# Shaping a minibinder against an Alloscardovia omnicolens capsid protein

The target is a capsid protein from Alloscardovia omnicolens, or possibly one domain of it.

Target sequence: MTELNGVSYAPVADDVATGNDRDWLFDRFGEPHAVAVTIDLASFASVVDAGDTSSEGTIPSGLFLEVADNGVATLAGASSTKINAVLADPIKVKFTKTGLSGKLVVSAIWNAVIRRDRIKNNNAGQKFATTSLYNYTGSGVPTSLPAAPQV

Starting binder: DDISDEEVPRFMHENFGIDEHDDLYRTPIIIVFESSGDDADEEVAREILRYIRRFQRYLRRHR

Predicted complex (target, then binder):
């Protein structure tokens, strides 16, 4: 038995070993409002952490996502300008001969205060796709009003 | 905190891009810290969350 020829469907989590340890979160304020998104597992092959066997792995939580209006989420690329969510839960996966396959509904967090350096697919050139959502990327909290715009 | 409650919506909009007319939990809001977690980063995160809570109170009173 050199390779598992199973089908990769919705993950069966090991509740004890891989719980919701979200070290990339500062605070849980957005967790109750996480949204369901659809992913294609093949698109996440580059971020799978190796499991106990060569046919198993884990897609970690804390991945920057691009969620489209139709609810399909993709892994944010290194030059993404449209990040708008973070993968909420780790996903246990099994590889077949043809690699990772399957589509599934997973949870994404879109209201968060996060540690960027804990995001596995973090890249310095990435930008968030928000006209109404904002990221704070400074070194300290603003404590005064910015100057009013000239009219 | 140097700003009044009446100034919170402008502060949130200009520093975080959050509009007072947005539903806070129905609009994606991701606040991202560039530096690694330590005591200073935790302090900054707590202050940002304090402003988010002040903004939530403002919206409740004025909606």
């Amino acid at each position: 038995m050199t390779e598992l020829n199973g089908v990769s469907y919705a993950p069966v989590a090991d509740d004890v070993a891989t719980g919701n340890d979200r070290d990339w979160l500062f605070d849980r304020f957005g967790e109750p409002h996480a949204v369901a998104v659809t992913i294609d597992l093949a698109s996440f092959a580059s971020v799978v952490d190796a499991g106990d066997t060569s046919s198993e792995g884990t897609i970690p939580s804390g991945l920057f996502l691009e969620v489209a209006d139709n609810g399909v989420a993709t892994l944010a690329g290194a030059s993404s300008t449209k990040i708008n969510a973070v993968l909420a839960d780790p996903i246990k996966v099994k590889f077949t001969k043809t690699g990772l396959s399957g589509k599934l509904v997973v949870s994404a967090i879109w209201n968060a205060v996060i540690r960027r350096d804990r995001i596995k697919n973090n890249n310095a050139g990435q930008k968030f796709a928000t006209t109404s959502l904002y990221n704070y990327t400074g070194s300290g909290v603003p404590t005064s009003l910015p100057a009013a715009p000239q009219v | 905190d140097d700003i009044s409650d009446e100034e919170v919506p402008r502060f949130m909009h200009e520093n975080f891009g959050i509009d007072e007319h947005d539903d806070l939990y129905r609009t994606p809001i991701i606040i991202v810290f560039e530096s690694s977690g330590d005591d200073a980063d935790e302090e900054v995160a707590r202050e940002i969350l304090r402003y988010i809570r002040r903004f939530q109170r403002y919206l409740r009173r004025h909606r």

All structures and binding effects described here are model predictions, and experiments might show something different.

## The binder's second helix and strand

The first step makes the replacement V44R in the binder's second helix, and the model finds binding about as likely as before. It cannot place the binder reliably with either residue, so there are no contacts to interpret. The starting design remains the current lead.

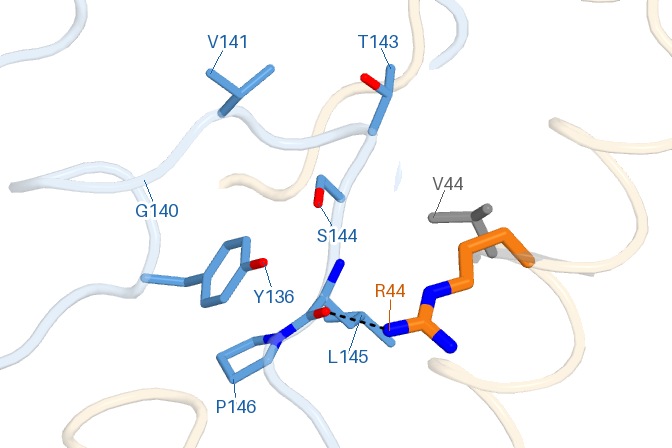
V44R near target Y136, V141 and L145, with the old side chain gray, the new one orange and target residues blue. Here and below, any dashes link polar atoms that lie close in one sampled model; a bond that most other predictions lack is treated as absent in the text.

Next comes I30L, in the binder's strand, which makes predicted binding more likely and is carried forward. The binder now takes a definite position, with its L30 against target N84, A85, V86 and W110. Leucine and isoleucine differ only in branching, so this largely hydrophobic patch probably prefers leucine's shape.

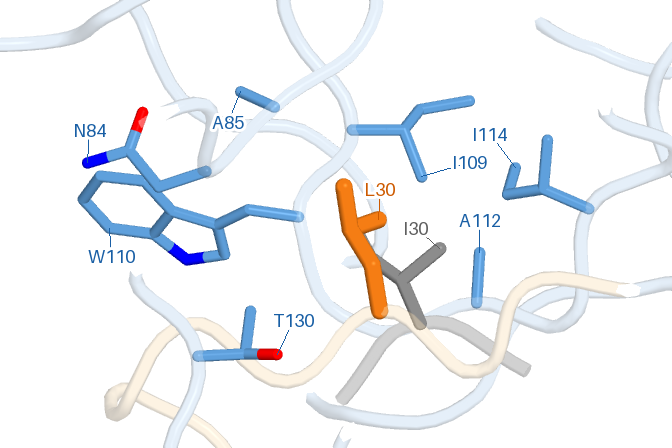
I30L beside target N84, A85 and W110.

D2M+F33D changes the binder's N-terminal loop and strand, leaving it less likely to bind, by the model. Binder D2 has no consistent partner, whereas F33 lies against target F26, V113 and Y136 and makes backbone hydrogen bonds to I114 and R116. The variant loses its defined placement. A charge among nonpolar groups is a plausible cause, though the replacements are not tested separately.

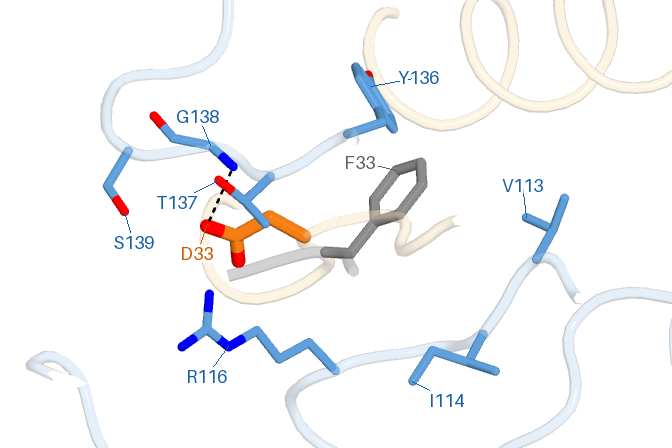
F33D beside target V113, I114, R116 and Y136.

With I29L+E34D, in the strand and following loop, the modelled chance of binding rises, and both join the current lead. Binder L29 keeps isoleucine's contact with target F29 and its backbone pairing with W110 and A112. Binder position 34 trades a salt bridge to target R116 for an awkward place near the like-charged D117, and binder S36 loses its contacts. Meanwhile, binder V32 gains target F64, and binder F33 settles against target I114 and R115. Closer strand packing may outweigh the polar losses.

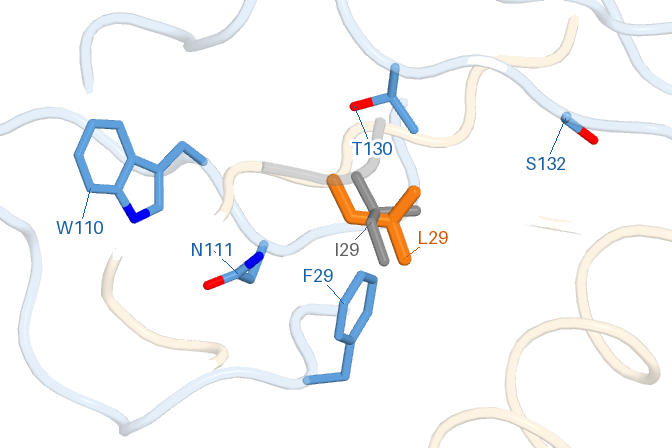
I29L beside target F29, W110 and N111.

## Side chains on and around the strand

F16M+P28M alters the first helix and the loop before the strand. The model judges this design far less likely to bind. In the current lead, binder F16 touches target Y134 and binder P28 touches target W110, but the variant has no reliable placement. Flexible methionines may be poor substitutes for a flat ring and a backbone-restraining proline, and either loss could be responsible.

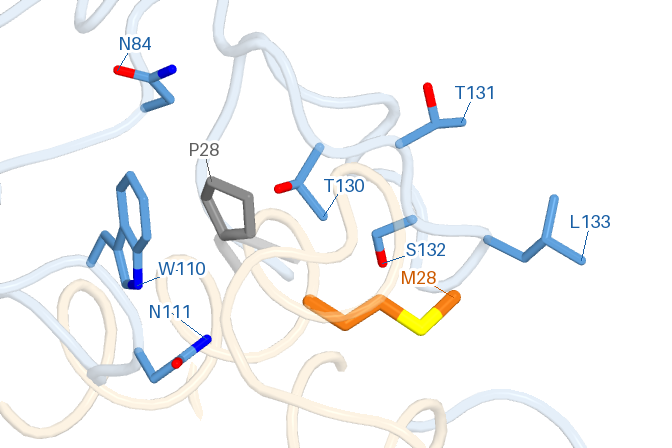
P28M, laid onto the earlier design's pose, near target N84, W110 and T130.

The strand replacement F33N makes binding far less likely in the prediction. The binder's phenylalanine nestles among target F26, V113, I114 and R115, while asparagine leaves the complex undefined. This single change isolates position 33 and suggests that a small polar side chain cannot replace the ring's hydrophobic packing, consistent with the earlier aspartate variant.

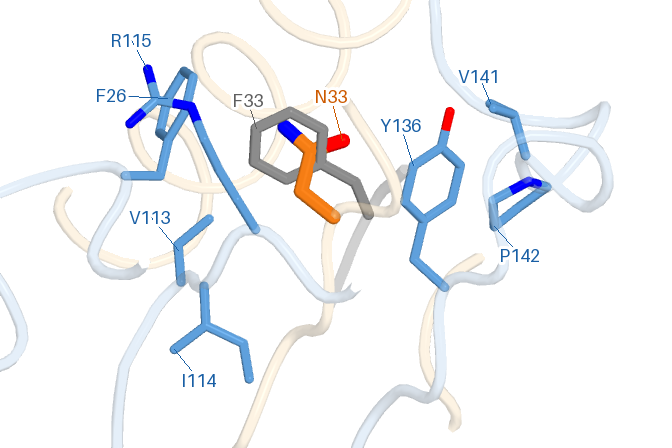
F33N among target F26, V113, I114 and R115.

In the second helix, I52W lowers the computed likelihood of binding and is dropped. Both side chains touch target F29, so the contacts do not explain the difference. Tryptophan may simply be too bulky here.

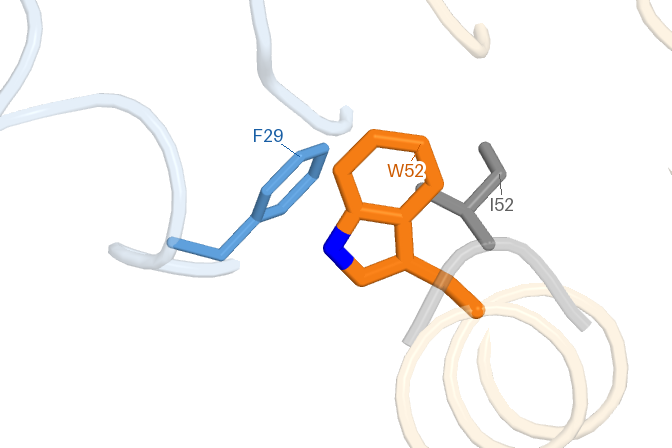
I52W next to target F29.

D41N, earlier in that helix, is more likely to bind by the model and becomes the current lead. The binder's aspartate has no stable contact, and asparagine only grazes target V141. Elsewhere, binder L24 gains a backbone hydrogen bond to target N111, and binder L30 reaches target F128. Removing a charge from an acidic stretch of the binder may help it settle, an indirect effect at most.

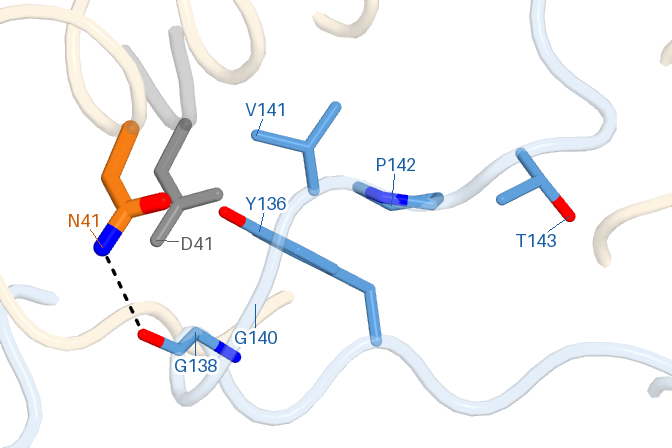
D41N near target Y136, V141 and P142.

## The loop before the strand

The next step, L24F+Y25D, raises the predicted chance of binding, and both replacements stay. Binder F24 retains the backbone bond to target N111 and adds contact with target F29. Binder Y25 rests against target E31 and H33; aspartate keeps the E31 contact and adds hydrogen bonds involving the backbone with target E31 and W110. Binder I3, R10 and L29 also pick up target A148, Q150 and T130, respectively. Aromatic packing and hydrogen bonding could both contribute.

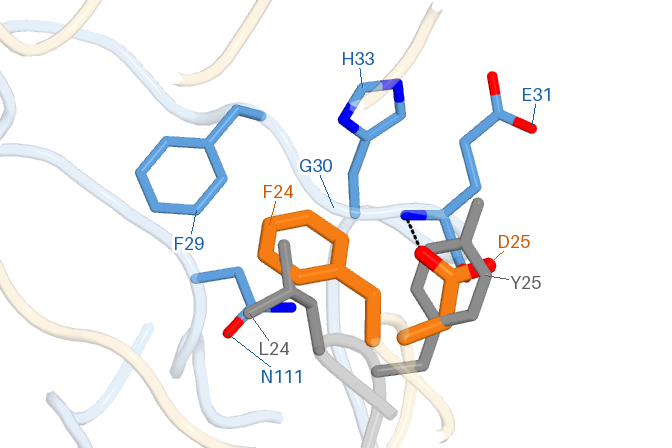
L24F+Y25D beside target F29, E31, H33 and N111.

After T27Y, in the same loop, the model rates binding less likely, so threonine stays. Either residue merely brushes target N111, but binder I3 and R10 lose their new contacts, and binder F24 loses its bond to N111. The larger ring may disturb the loop without adding useful packing.

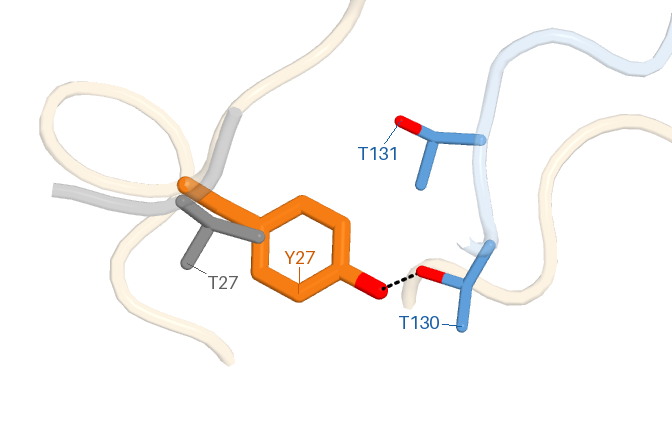
T27Y near target T130 and T131.

## The helices and the neighbouring strand

V44E, in the second helix, leaves predicted binding essentially unchanged and is not kept. Valine sits against target P142 and L145, whereas glutamate only skims these, Y134 and V141. Binder F11 gains contact with target L145, perhaps compensating for the looser packing.

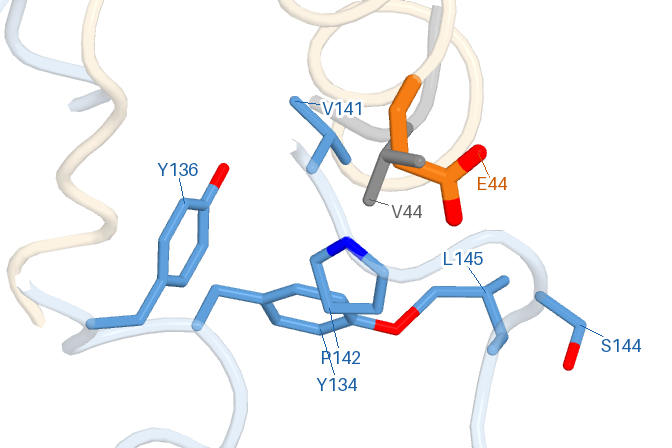
V44E near target Y134, V141, P142 and L145.

With I31V in the strand, the design is about as likely to bind, by the model, and the current lead stands. Valine preserves backbone pairing with target A112 and I114 and contact with V113, and adds Y136. However, binder L29 loses target T130, and binder V44 loses target L145. Both β-branched residues suit a strand, which may explain the tolerance.

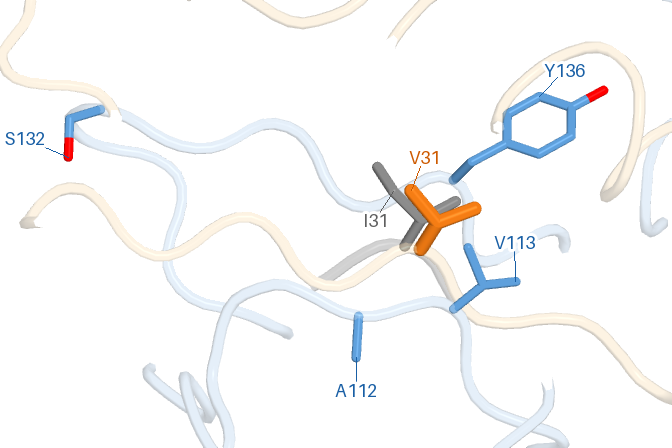
I31V beside target A112, V113 and Y136.

F16W+G17L, where the first helix ends, makes modelled binding less likely and is set aside. Binder position 16 switches from target S132 to Y134, and position 17 loses its faint touch on target T131. Binder E42 gains a salt bridge to target R115, but binder I3 and R10 lose their contacts and F24 its hydrogen bond. Added bulk or the loss of glycine's flexibility could strain this turn.

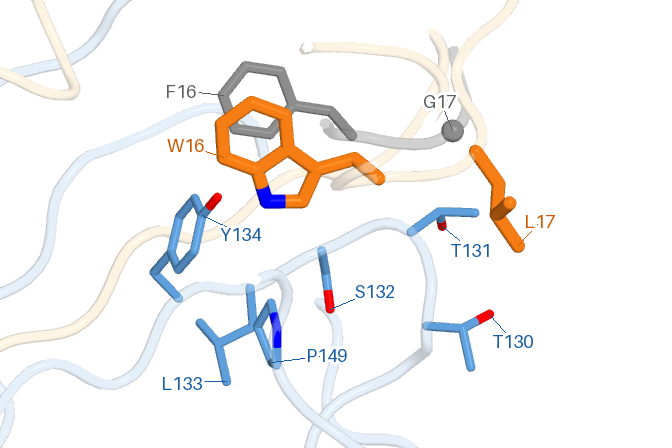
F16W+G17L near target T131, S132 and Y134.

The model finds P9I, in the first helix, more likely to bind, making it the current lead. Neither residue consistently touches the target, and binder I3 and R10 lose target A148 and Q150, so the contacts offer no explanation. Isoleucine may steady the helix by supplying the backbone NH that proline lacks.

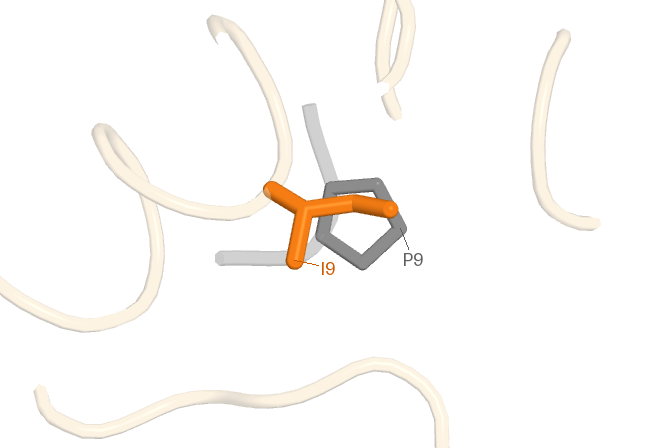
P9I, with no target residue close enough to be drawn.

N41W+I48Y, both in the second helix, reduces the predicted likelihood of binding and is not adopted. Binder N41 by now rests against target Y136, while tryptophan finds no lasting partner. Binder position 48 keeps target L145 but exchanges Y134 for P146. The whole binder shifts, and its L49 meets target F26, suggesting that the larger rings together do not fit the previous arrangement.

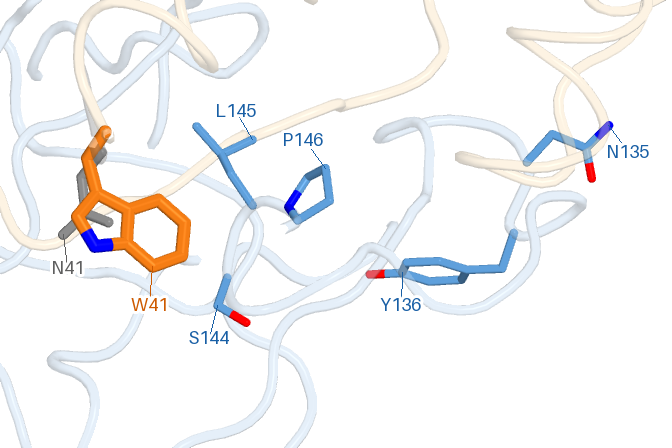
N41W near target N135, Y136 and L145.

Back in the strand, V32L+F33Y is far less likely to bind, by the model. Binder V32 fits among target F64, R116, F128 and L133, and binder F33 occupies its site by target F26 and V113. Enlarging both leaves no dependable placement. These sites may have little room for an extra carbon or a polar hydroxyl, though neither replacement can be blamed alone.

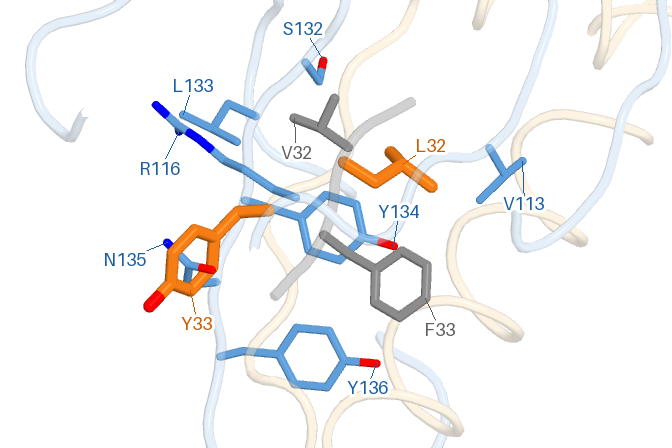
V32L+F33Y, laid onto the earlier design's pose, near target V113, R116, L133 and Y136.

## The whole interface

The best design carries P9I+L24F+Y25D+I29L+I30L+E34D+D41N. By the model, it is far more likely to bind than the start, and its interface is confidently placed.

Final binder: DDISDEEVIRFMHENFGIDEHDDFDRTPLLIVFDSSGDDANEEVAREILRYIRRFQRYLRRHR

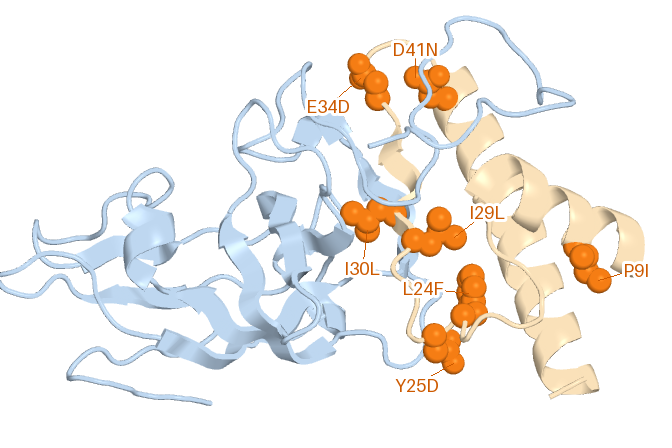
The final complex, with the target pale blue, the binder pale orange and side chains that differ from the start as orange spheres.

The predictions favor a binder strand whose positions 29, 31 and 33 pair backbone to backbone with target W110, A112, I114 and R116. Its side chains are hydrophobic and closely fitted: leucine at 29 and 30, isoleucine or valine at 31, valine at 32 and phenylalanine at 33. Single replacements give the clearest support for binder L30 and F33.

Around the strand, binder F24, L29, L49 and I52 gather on target F29, while binder I48 covers target Y134 and L145. Binder E42 and R53 form salt bridges with target R115 and D27, respectively, though neither is varied. The model also prefers neutral asparagine to aspartate at binder position 41, isoleucine to proline at 9, and the F24 and D25 pair in the loop.

The predictions argue against small polar residues at binder position 33 and large aromatics at 27 or 52. They also disfavor enlarging 16 and 17, 32 and 33, or 41 and 48 together, and placing methionines at both 16 and 28. Against this target, matching shape appears to matter more than adding bulk.